# Fitting a nanobody to the surface of a GNAT acetyltransferase

The surface this nanobody covered, on a GNAT family N-acetyltransferase from Alicyclobacillus, was a stretch of beta sheet bordered by helices and loops. Polar and small hydrophobic side chains alternated across the strands, with phenylalanines and arginines on one flank and acidic residues on another. All structures and binding effects described here were computed, not measured, and may be mistaken.

Target sequence: MSAPVRRYTLADGRLVEIRPARRTPAERRRLWELLQRESPESLYLRFFRCVRAPDERLIDSLLPLPSHASLTLVCLQDGRMVGIGSYQAVDAQTVELAALVADAEQGRGIGSLLLSELMQSAAANGYRRAVVHVLWDNRRSLRLLTKHQFRRQSSAADLWAGEAVLTAPLQTEARGCTRPSGRREPQRPLTGRYAG

Starting nanobody: QVQLVESGGGLVQAGGSLRLSCAASGRTSDIYGMGWFRQAPGKEREFVAAIYLRTGTTYYADSVKGRFTISRDNAKNTVYLQMNSLKPEDTAVYYCAAKTFGIISINPDIYDYWGQGTQVTVSS

This is the structural model for those sequences.
């Protein structure tokens, strides 16, 4: 089942749309333009290596064929891609998450929206755990992950590599007021954050 | 730009052990993760195990947990798959795969480089 299109109003009043990535030439161009606008530092934090010029291989790696074992979401503002995030299954119960947000748009909650949507979708597909690998000095991502109940998993090798590995359980059911129709109609707009 | 060569396959009796090696050459500093997949005749290629080269973090398919161990020797640009307690259903061609960008996966489509494969046959 593909994830729905969702619309959010950010705290500054701007509208964004989060939806599944497409495998069209137009989507590939939006992604290429996002990567071209990113600083070398942001690309390094995302890919753990220097990326000087995005190429077809990098684009292909970020837009895999859809499957129940993976999901890629894009965040659009005025038709421009301002963020992309994905999960990939690494075993029968665990997904690994990764995301990139346009430098000019960081700090506006886009990363949190992508993370929440990816975690919700992974849980709906039966995964029980999420994992993120992040460089140790990436304070923004570490703070975001802590807010989403990620906890550091100790590893001496991670520390030697300059990486932190964080994990979180994936919720299978919300304990809200009543048992809502938690899988909303895809056409219903949201106010710019999850009700959860 | 990266080449992967598997070795160590062969014929072994059920309950036995084999150790596969995958040597990487070329621009090996670009490799972030490596893994093993296998394909039996008439079946799809399936995930076996993967390792992140910098941290040593490992993941395993449920069918091999406790029996197989993936490891690395970064000085030799080589990963290994130690396969113990082998069963006839482990019979397959084993492929080494490498990932240069992003996260590893059980999905073979996201891997950038592949070896030619090495046959493992487990007799009853």
């Amino acid at each position: 089942m593909s994830a729905p299109v969702r619309r959010y109003t950010l705290a500054d009043g701007r509208l964004v749309e989060i939806r599944p990535a497409r495998r069209t030439p137009a989507e590939r161009r939006r992604l290429w333009e996002l990567l071209q606008r990113e600083s070398p530092e942001s690309l390094y934090l995302r890919f753990f290596r220097c990326v000087r010029a995005p190429d077809e291989r990098l684009i292909d790696s970020l837009l895999p064929l859809p499957s129940h074992a993976s999901l890629t979401l894009v965040c659009l503002q005025d038709g421009r891609m301002v963020g992309i995030g994905s999960y990939q299954a690494v075993d029968a119960q665990t997904v690994e998450l990764a995301a990139l947000v346009a430098d000019a748009e960081q700090g506006r909650g886009i990363g949190s929206l992508l993370l929440s949507e990816l975690m919700q979708s992974a849980a709906a597909n039966g995964y029980r755990r999420a994992v993120v690998h992040v460089l140790w000095d990436n304070r923004r991502s570490l703070r975001l992950l802590t807010k989403h109940q990620f906890r550091r998993q100790s590893s001496a090798a991670d520390l030697w590599a300059g990486e932190a590995v964080l994990t979180a359980p994936l919720q299978t059911e919300a304990r809200g007021c009543t048992r809502p129709s938690g899988r909303r109609e895809p056409q219903r707009p949201l106010t710019g954050r999850y009700a959860g | 730009q990266v080449q992967l060569v598997e070795s160590g396959g062969g014929l072994v009796q059920a309950g036995g052990s084999l150790r596969l090696s995958c040597a990487a050459s070329g621009r090996t500093s670009d490799i972030y993760g490596m893994g093993w997949f296998r394909q039996a005749p008439g079946k799809e290629r399936e995930f076996v195990a993967a390792i992140y080269l910098r941290t040593g973090t490992t993941y395993y398919a449920d069918s091999v947990k406790g029996r197989f161990t993936i490891s690395r020797d970064n000085a030799k640009n080589t990963v290994y798959l130690q396969m113990n307690s082998l069963k006839p259903e482990d019979t397959a061609v084993y492929y080494c795969a490498a990932k240069t960008f992003g996260i590893i996966s059980i999905n073979p489509d996201i891997y950038d480089y592949w070896g030619q494969g090495t046959q493992v046959t487990v007799s009853s």

Residues are numbered sequentially along each chain, without an antibody numbering scheme. Of the nanobody's three binding loops, CDR1 started beside target Phe48 and Arg49, and CDR2 faced target Glu96, His133 and Glu163. The long CDR3 reached from target Phe47 and the helix bearing Arg57 to the strand holding Gln88, Ala89 and Val90. Each variant was built on the current lead, initially this starting design, and compared with it.

## CDR3 between the helices and the sheet

The first variant combined Phe101Tyr, Ile104Leu and Ile110Arg, and its predicted binding was reduced. Binder Phe101 had rested against target Phe47, Arg49 and Leu58, whereas the tyrosine exchanged Phe47 for Arg57. Leu104 only grazed target Val90, where isoleucine had packed, and Arg110 left target Pro64 to hydrogen-bond with Gln88 and the Leu63 backbone. Poorer hydrophobic packing may have been the cost, though no single mutation could be blamed.

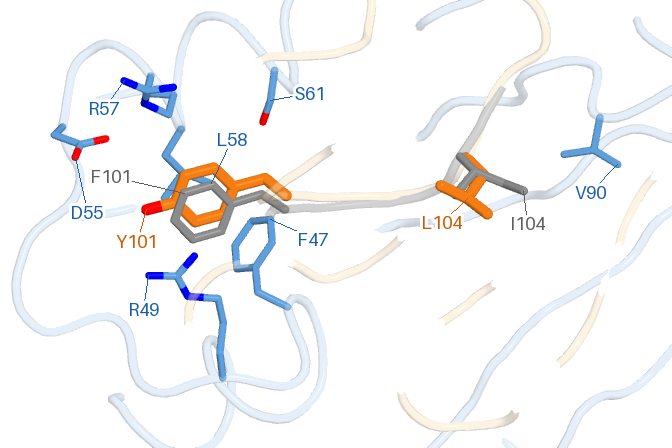
Phe101Tyr and Ile104Leu near target Phe47, Arg49, Leu58 and Val90, with old side chains in gray, new ones in orange and target residues in blue. These views use one predicted model apiece and draw its polar contacts as dashes; the text goes by what most predictions agree on, which may be fewer bonds.

Phe101Tyr alone left predicted binding essentially unchanged. This time the ring kept all three of its target neighbours, while also touching Arg57 and hydrogen-bonding to Arg49. The site apparently had room for a hydroxyl but gained little from it, and the current lead kept phenylalanine.

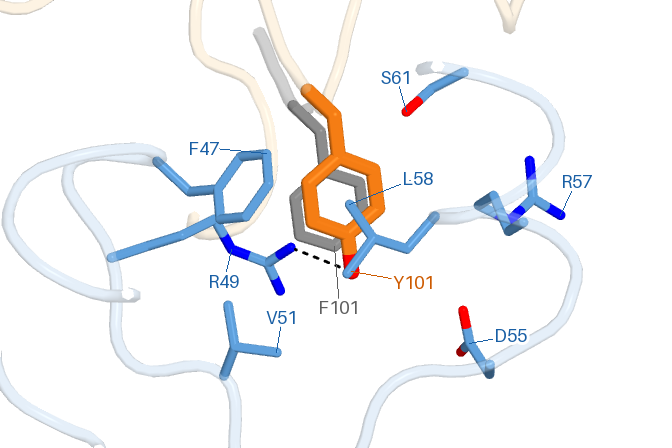
Phe101Tyr among target Phe47, Arg49, Arg57 and Leu58.

Together, Tyr59Val, Ile103Ala and Ile106Leu sharply reduced predicted binding. All three original residues had lain on the target's sheet: Tyr59 on Val90, Ile103 across Gln88, Glu96 and Ala98, and Ile106 against Ala89 and Val90, with a backbone hydrogen bond to Ala89. The variant could not be placed reliably, so its contacts were unknown. Shrinking two side chains and reshaping a third plausibly removed too much packing at once.

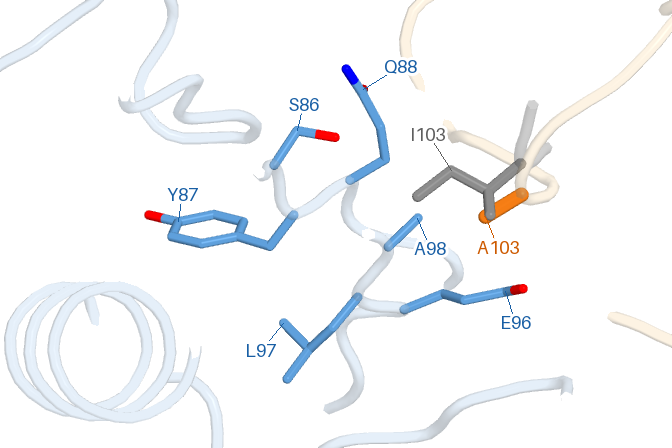
Ile103Ala, with the variant overlaid on the earlier pose, beside target Gln88, Glu96 and Ala98.

With Ile110Arg as the only mutation, predicted binding was reduced. The isoleucine's contact with target Pro64 gave way to contacts with Leu65 and Gln88 and a hydrogen bond to the Leu63 backbone. A proline ring offers a nonpolar surface that probably suited isoleucine better. This mutation could also have accounted for the first variant's decline.

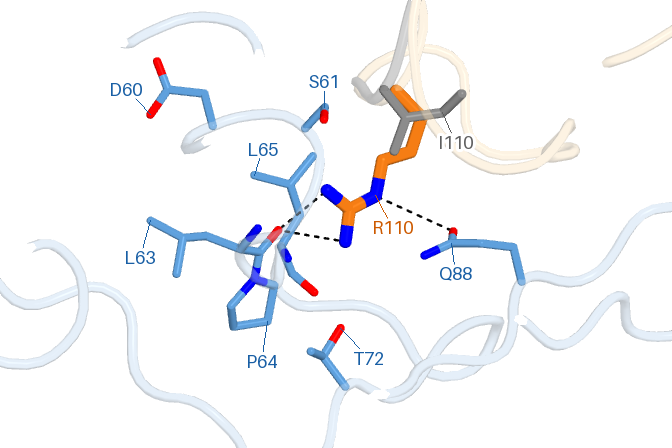
Ile110Arg beside target Leu63, Pro64, Leu65 and Gln88.

Pairing Gly102Asn with Ile103Trp greatly improved predicted binding. Binder Gly102 had hardly reached target Arg46 and Phe47, while asparagine made a hydrogen bond to target Ser61. Tryptophan retained the isoleucine's contacts with target Gln88, Glu96 and Ala98 and spread onto Ser86, Tyr87 and Leu97. Nearby, binder Phe101 gained contact with target Ser61, although binder Thr100 lost its backbone bond to target Arg49. The new polar side chain, the broader coverage of the sheet, or both could have been responsible. This variant became the current lead.

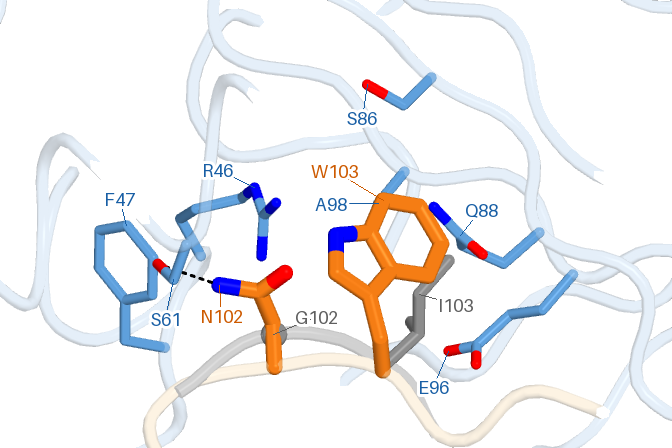
Gly102Asn and Ile103Trp with target Arg46, Ser61, Ser86, Gln88 and Glu96.

## CDR2 and the edges of the interface

A variant carrying Ile31Val, Tyr52Ile and Arg54Lys showed strongly reduced predicted binding. Binder position 31 had no stable contact in either form, and Ile52 still touched target His133 as tyrosine had. The clearest difference was at position 54, where arginine had met target Phe48 and formed a salt bridge with Glu163, but lysine merely touched Glu163. Lysine lacks arginine's flat, multi-donor tip, which may have mattered, although the lost ring at 52 could have contributed too.

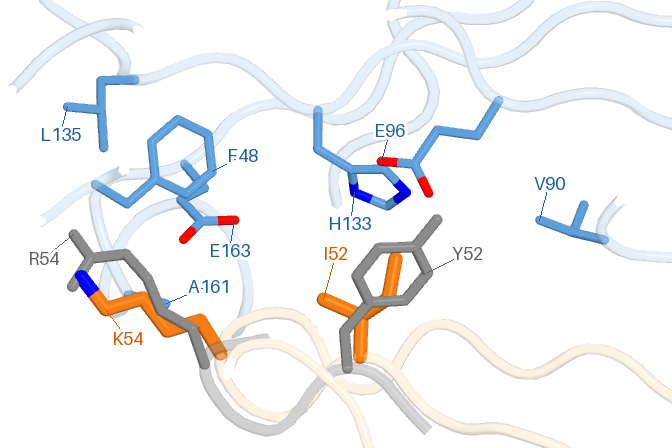
Arg54Lys and Tyr52Ile near target Phe48, His133 and Glu163.

Tyr32Met, Tyr59His and Tyr113Ala replaced a tyrosine in each loop, and predicted binding was greatly reduced. Met32 lay against target Phe48 but gave up the tyrosine's hydrogen bond to Glu96. His59 held on to target Val90 without reaching Asp91, and Ala113 lost the hydrogen bond to target Arg57. Tyrosine combines a broad ring with a distant hydroxyl, and losing that reach at several sites offered a likely explanation.

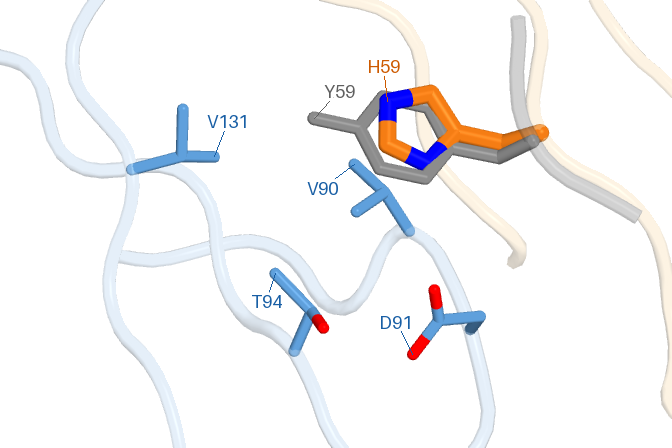
Tyr59His beside target Val90 and Asp91.

The combination of Ser105Arg, Asn107Asp and Tyr113Gly also reduced predicted binding by a wide margin. In the current lead, Ser105 hydrogen-bonded to target Gln88 and the Ala89 backbone, Asn107 to target Ser67, and Tyr113 to target Arg57. No dependable arrangement emerged for the variant. A bulky arginine might have crowded the serine's place against the strand, but there were no new contacts to check that idea against.

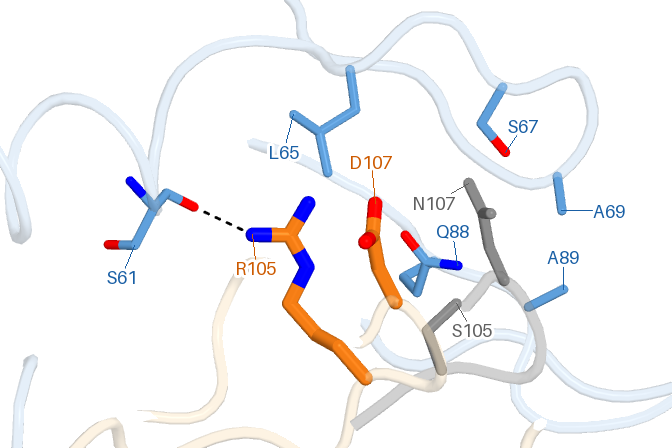
Ser105Arg and Asn107Asp near target Ser67, Gln88 and Ala89.

Tyr52Ser, made by itself, severely reduced predicted binding. The tyrosine had leaned on target His133, and serine made no lasting contact at all. In CDR3, Ile106 lost touch with target Asp91, and Asn107 switched from target Ser67 to Gln88. Position 52 seemed to need a side chain long enough to reach the sheet.

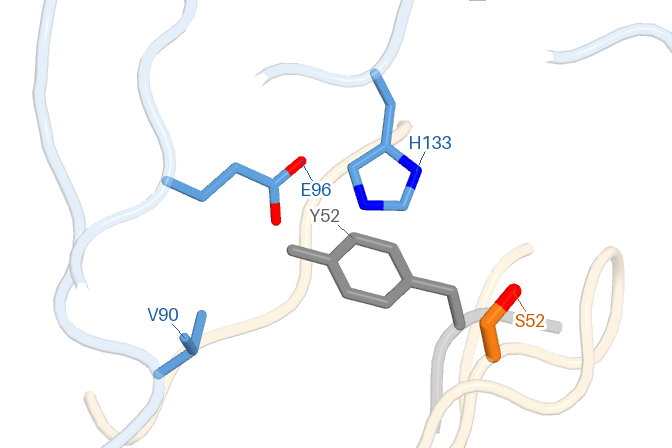
Tyr52Ser opposite target Val90, Glu96 and His133.

Tyr52Arg, at the same position, improved predicted binding. Arginine preserved the contact with target His133 and added a salt bridge to Glu96, suggesting that it supplied both reach and a complementary charge. The nanobody also shifted: its Tyr32 bonded to target Glu163 and its Thr100 backbone to target Arg49, while its Asp30 lost a salt bridge to Arg49. Some of the benefit may therefore have come from the new seating. Arg52 joined Asn102 and Trp103 in the current lead.

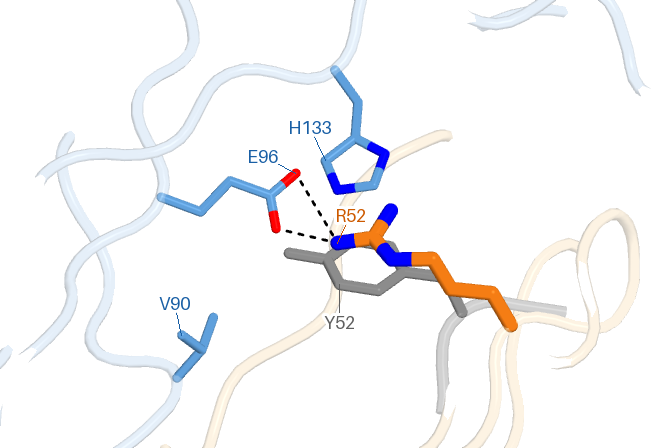
Tyr52Arg opposite target Val90, Glu96 and His133.

## CDR3 along the target's loops

On this new background, Ile110Arg again reduced predicted binding. Arginine kept the isoleucine's contacts with target Pro64 and Gln88 and even added a hydrogen bond to Gln88, so the local contacts did not explain the result. Farther away, binder Phe101 lost target Phe47 and Leu62. Across both backgrounds, the difficulty of accommodating a long, charged side chain seemed a better explanation than separation from Pro64 alone.

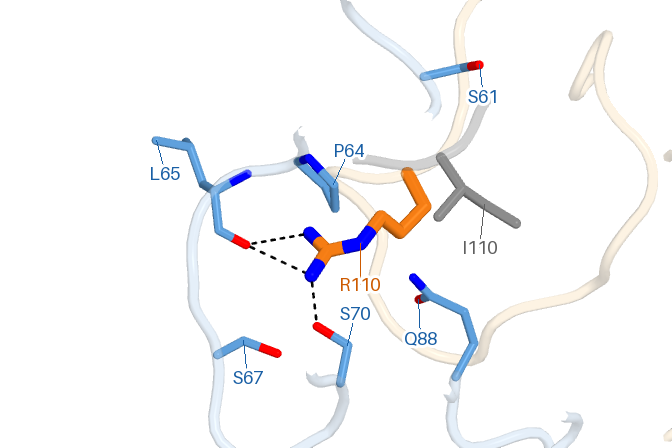
Ile110Arg near target Pro64, Leu65 and Gln88.

Asn102Gly restored the starting residue, and predicted binding was reduced. In the shifted pose, the asparagine had touched target Phe48, paired backbones with Phe47 and hydrogen-bonded to the His133 backbone. Glycine maintained none of these, and its flexibility may have loosened the loop. Because Trp103 stayed in place, this comparison showed that Asn102 made a contribution of its own.

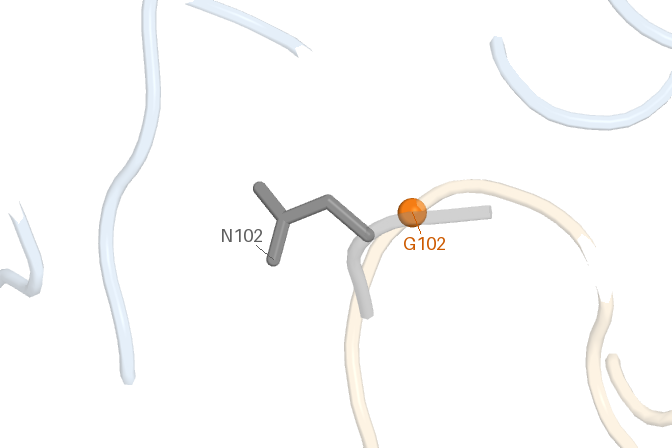
Asn102Gly, with the earlier binder overlaid on the new pose and no target residue near enough to draw.

When Asp109Leu and Asp112Leu were introduced together, predicted binding was heavily reduced. Binder Asp109 had contacted target Pro64 and Leu65 and hydrogen-bonded to the Leu65 backbone, but leucine kept only the packing against Leu65. Binder Asp112 had lain against target Arg57 and bonded to it through its backbone, whereas Leu112 scarcely brushed it. Leucine resembles aspartate in shape, so the loss pointed to a need for polarity or negative charge at one or both positions.

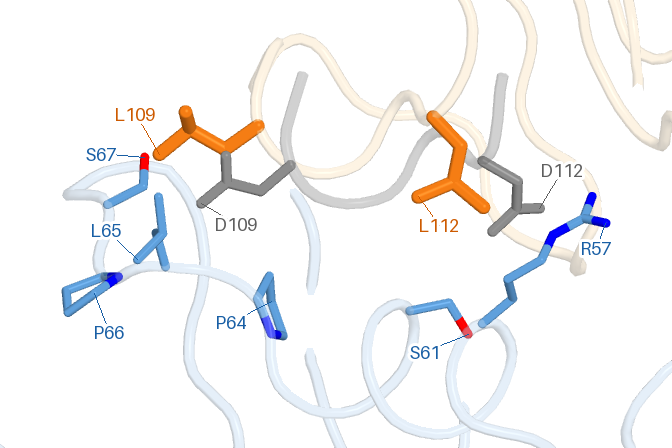
Asp109Leu and Asp112Leu beside target Arg57, Pro64 and Leu65.

## The sheet and its charged flanks

Thr57Arg, Trp103Ile and Ile104Leu, made together, improved predicted binding. In CDR2, Thr57 had only skimmed target Asp158. The binder's new Arg57, distinct from the target residue of the same number, formed a salt bridge with Asp158, touched Val165 and hydrogen-bonded to the Gln153 backbone. Ile103 covered less of the sheet than tryptophan, keeping target Gln88 and Glu96, while Leu104 gained a backbone hydrogen bond to Glu96.

Matching another target carboxylate with arginine was an appealing explanation, but that mutation was never tested alone. The result did show that tryptophan at 103 was dispensable in this combination. All three mutations passed into the current lead.

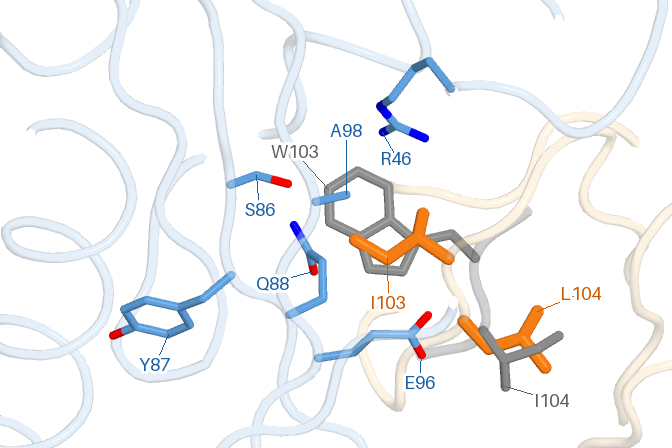
Trp103Ile and Ile104Leu with target Ser86, Gln88, Glu96 and Ala98.

In CDR1, Asp30Lys with Tyr32Asn reduced predicted binding. Lys30 still touched target Arg49, but now placed one positive charge beside another. Binder Tyr32 had contacted target Phe48 and hydrogen-bonded to Glu163, and the shorter asparagine bonded to the Phe47 backbone instead. Binder Asn102 and Leu104 lost hydrogen bonds as well. Charge repulsion and the missing ring were both plausible causes.

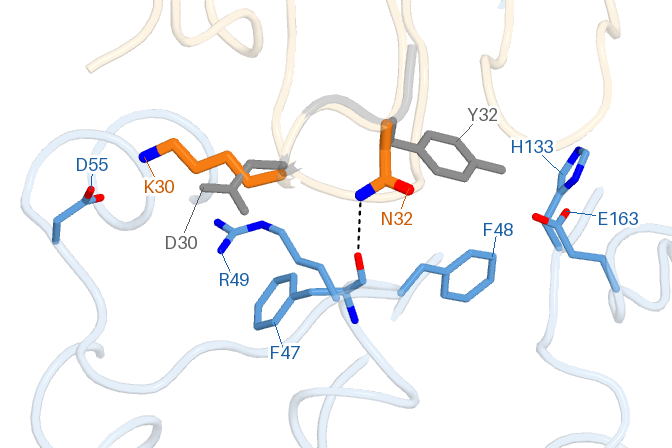
Asp30Lys and Tyr32Asn near target Phe47, Phe48, Arg49 and Glu163.

After Ile103Leu and Asp109Trp, predicted binding stayed about the same. Leucine kept target Gln88 and Glu96 and extended to Leu97 and Ala98. Trp109 found no consistent partner, giving up the aspartate's salt bridge with target Arg23 and its hold on Pro64 and Leu65. Better packing may have offset the polar losses, or neither mutation may have mattered much. The current lead was retained.

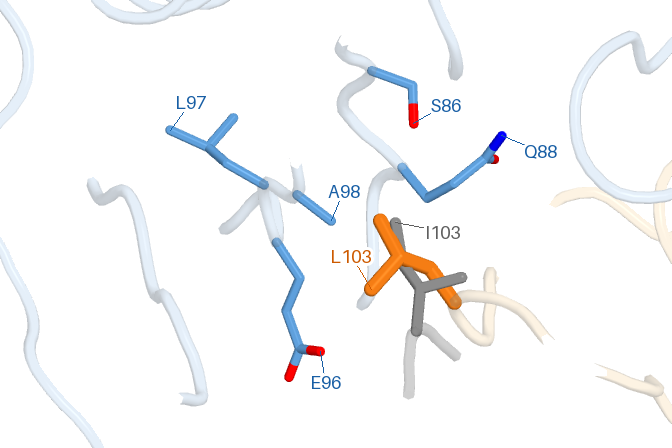
Ile103Leu over target Gln88, Glu96, Leu97 and Ala98.

Asn102Gly, now tested beside Ile103, reduced predicted binding. The asparagine had hydrogen-bonded to target Arg46 and the His133 backbone and rested against Phe48, while glycine made only glancing contact with Arg46 and Phe47. Binder Arg52 also traded its salt bridge with target Glu96 for one with Glu163. Asparagine was thus favored over glycine with either tryptophan or isoleucine next door, and it stayed.

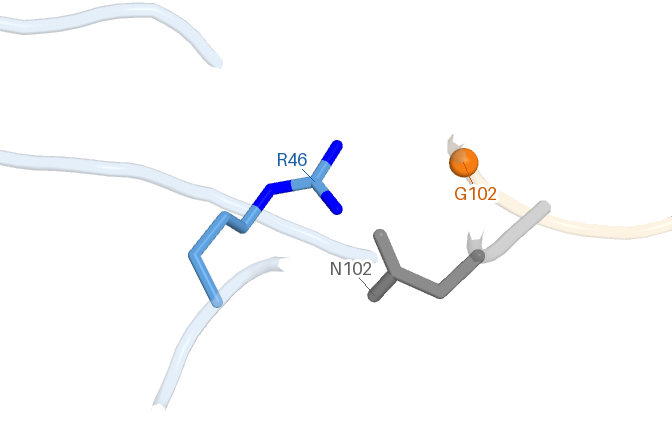
Asn102Gly near target Arg46, with the earlier binder overlaid on the new pose.

## The interface as a whole

The best design was the one produced by Thr57Arg, Trp103Ile and Ile104Leu. Since position 103 had returned to isoleucine, it differed from the start by Tyr52Arg, Thr57Arg, Gly102Asn and Ile104Leu. Its predicted binding was greatly improved over the starting nanobody, and its interface was modelled with confidence.

Final nanobody: QVQLVESGGGLVQAGGSLRLSCAASGRTSDIYGMGWFRQAPGKEREFVAAIRLRTGRTYYADSVKGRFTISRDNAKNTVYLQMNSLKPEDTAVYYCAAKTFNILSINPDIYDYWGQGTQVTVSS

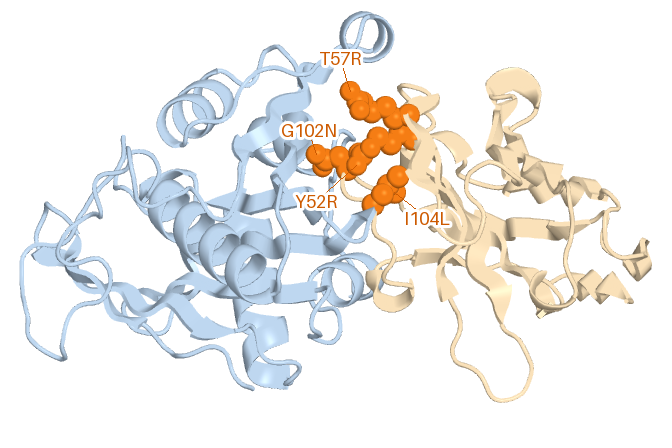
The whole final complex, with the target in pale blue, the binder in pale orange and side chains that differ from the start as orange spheres.

The predictions favored a binder that met the target's acidic residues with CDR2 arginines: position 52 at Glu96 and His133, position 54 at Glu163, and position 57 at Asp158. The evidence was firmest at 52, where arginine outperformed tyrosine and serine fell far short. Support for the other two came from combined mutations.

In CDR3, the predictions favored asparagine at 102 for hydrogen bonding near target Arg46 and Phe48, and isoleucine over arginine at 110 beside target Pro64. Either phenylalanine or tyrosine served at 101. Position 103 accommodated isoleucine, leucine or tryptophan against the sheet, suggesting that a sizeable hydrophobic side chain mattered more than its exact shape. Grouped mutations also argued, less directly, for keeping binder Asp30, Ser105, Ile106, Asn107, Asp112 and the tyrosines at 32, 59 and 113. The changes to avoid were a short side chain at 52, glycine at 102, arginine at 110, and stripping several aromatic or polar contacts from the rim at once.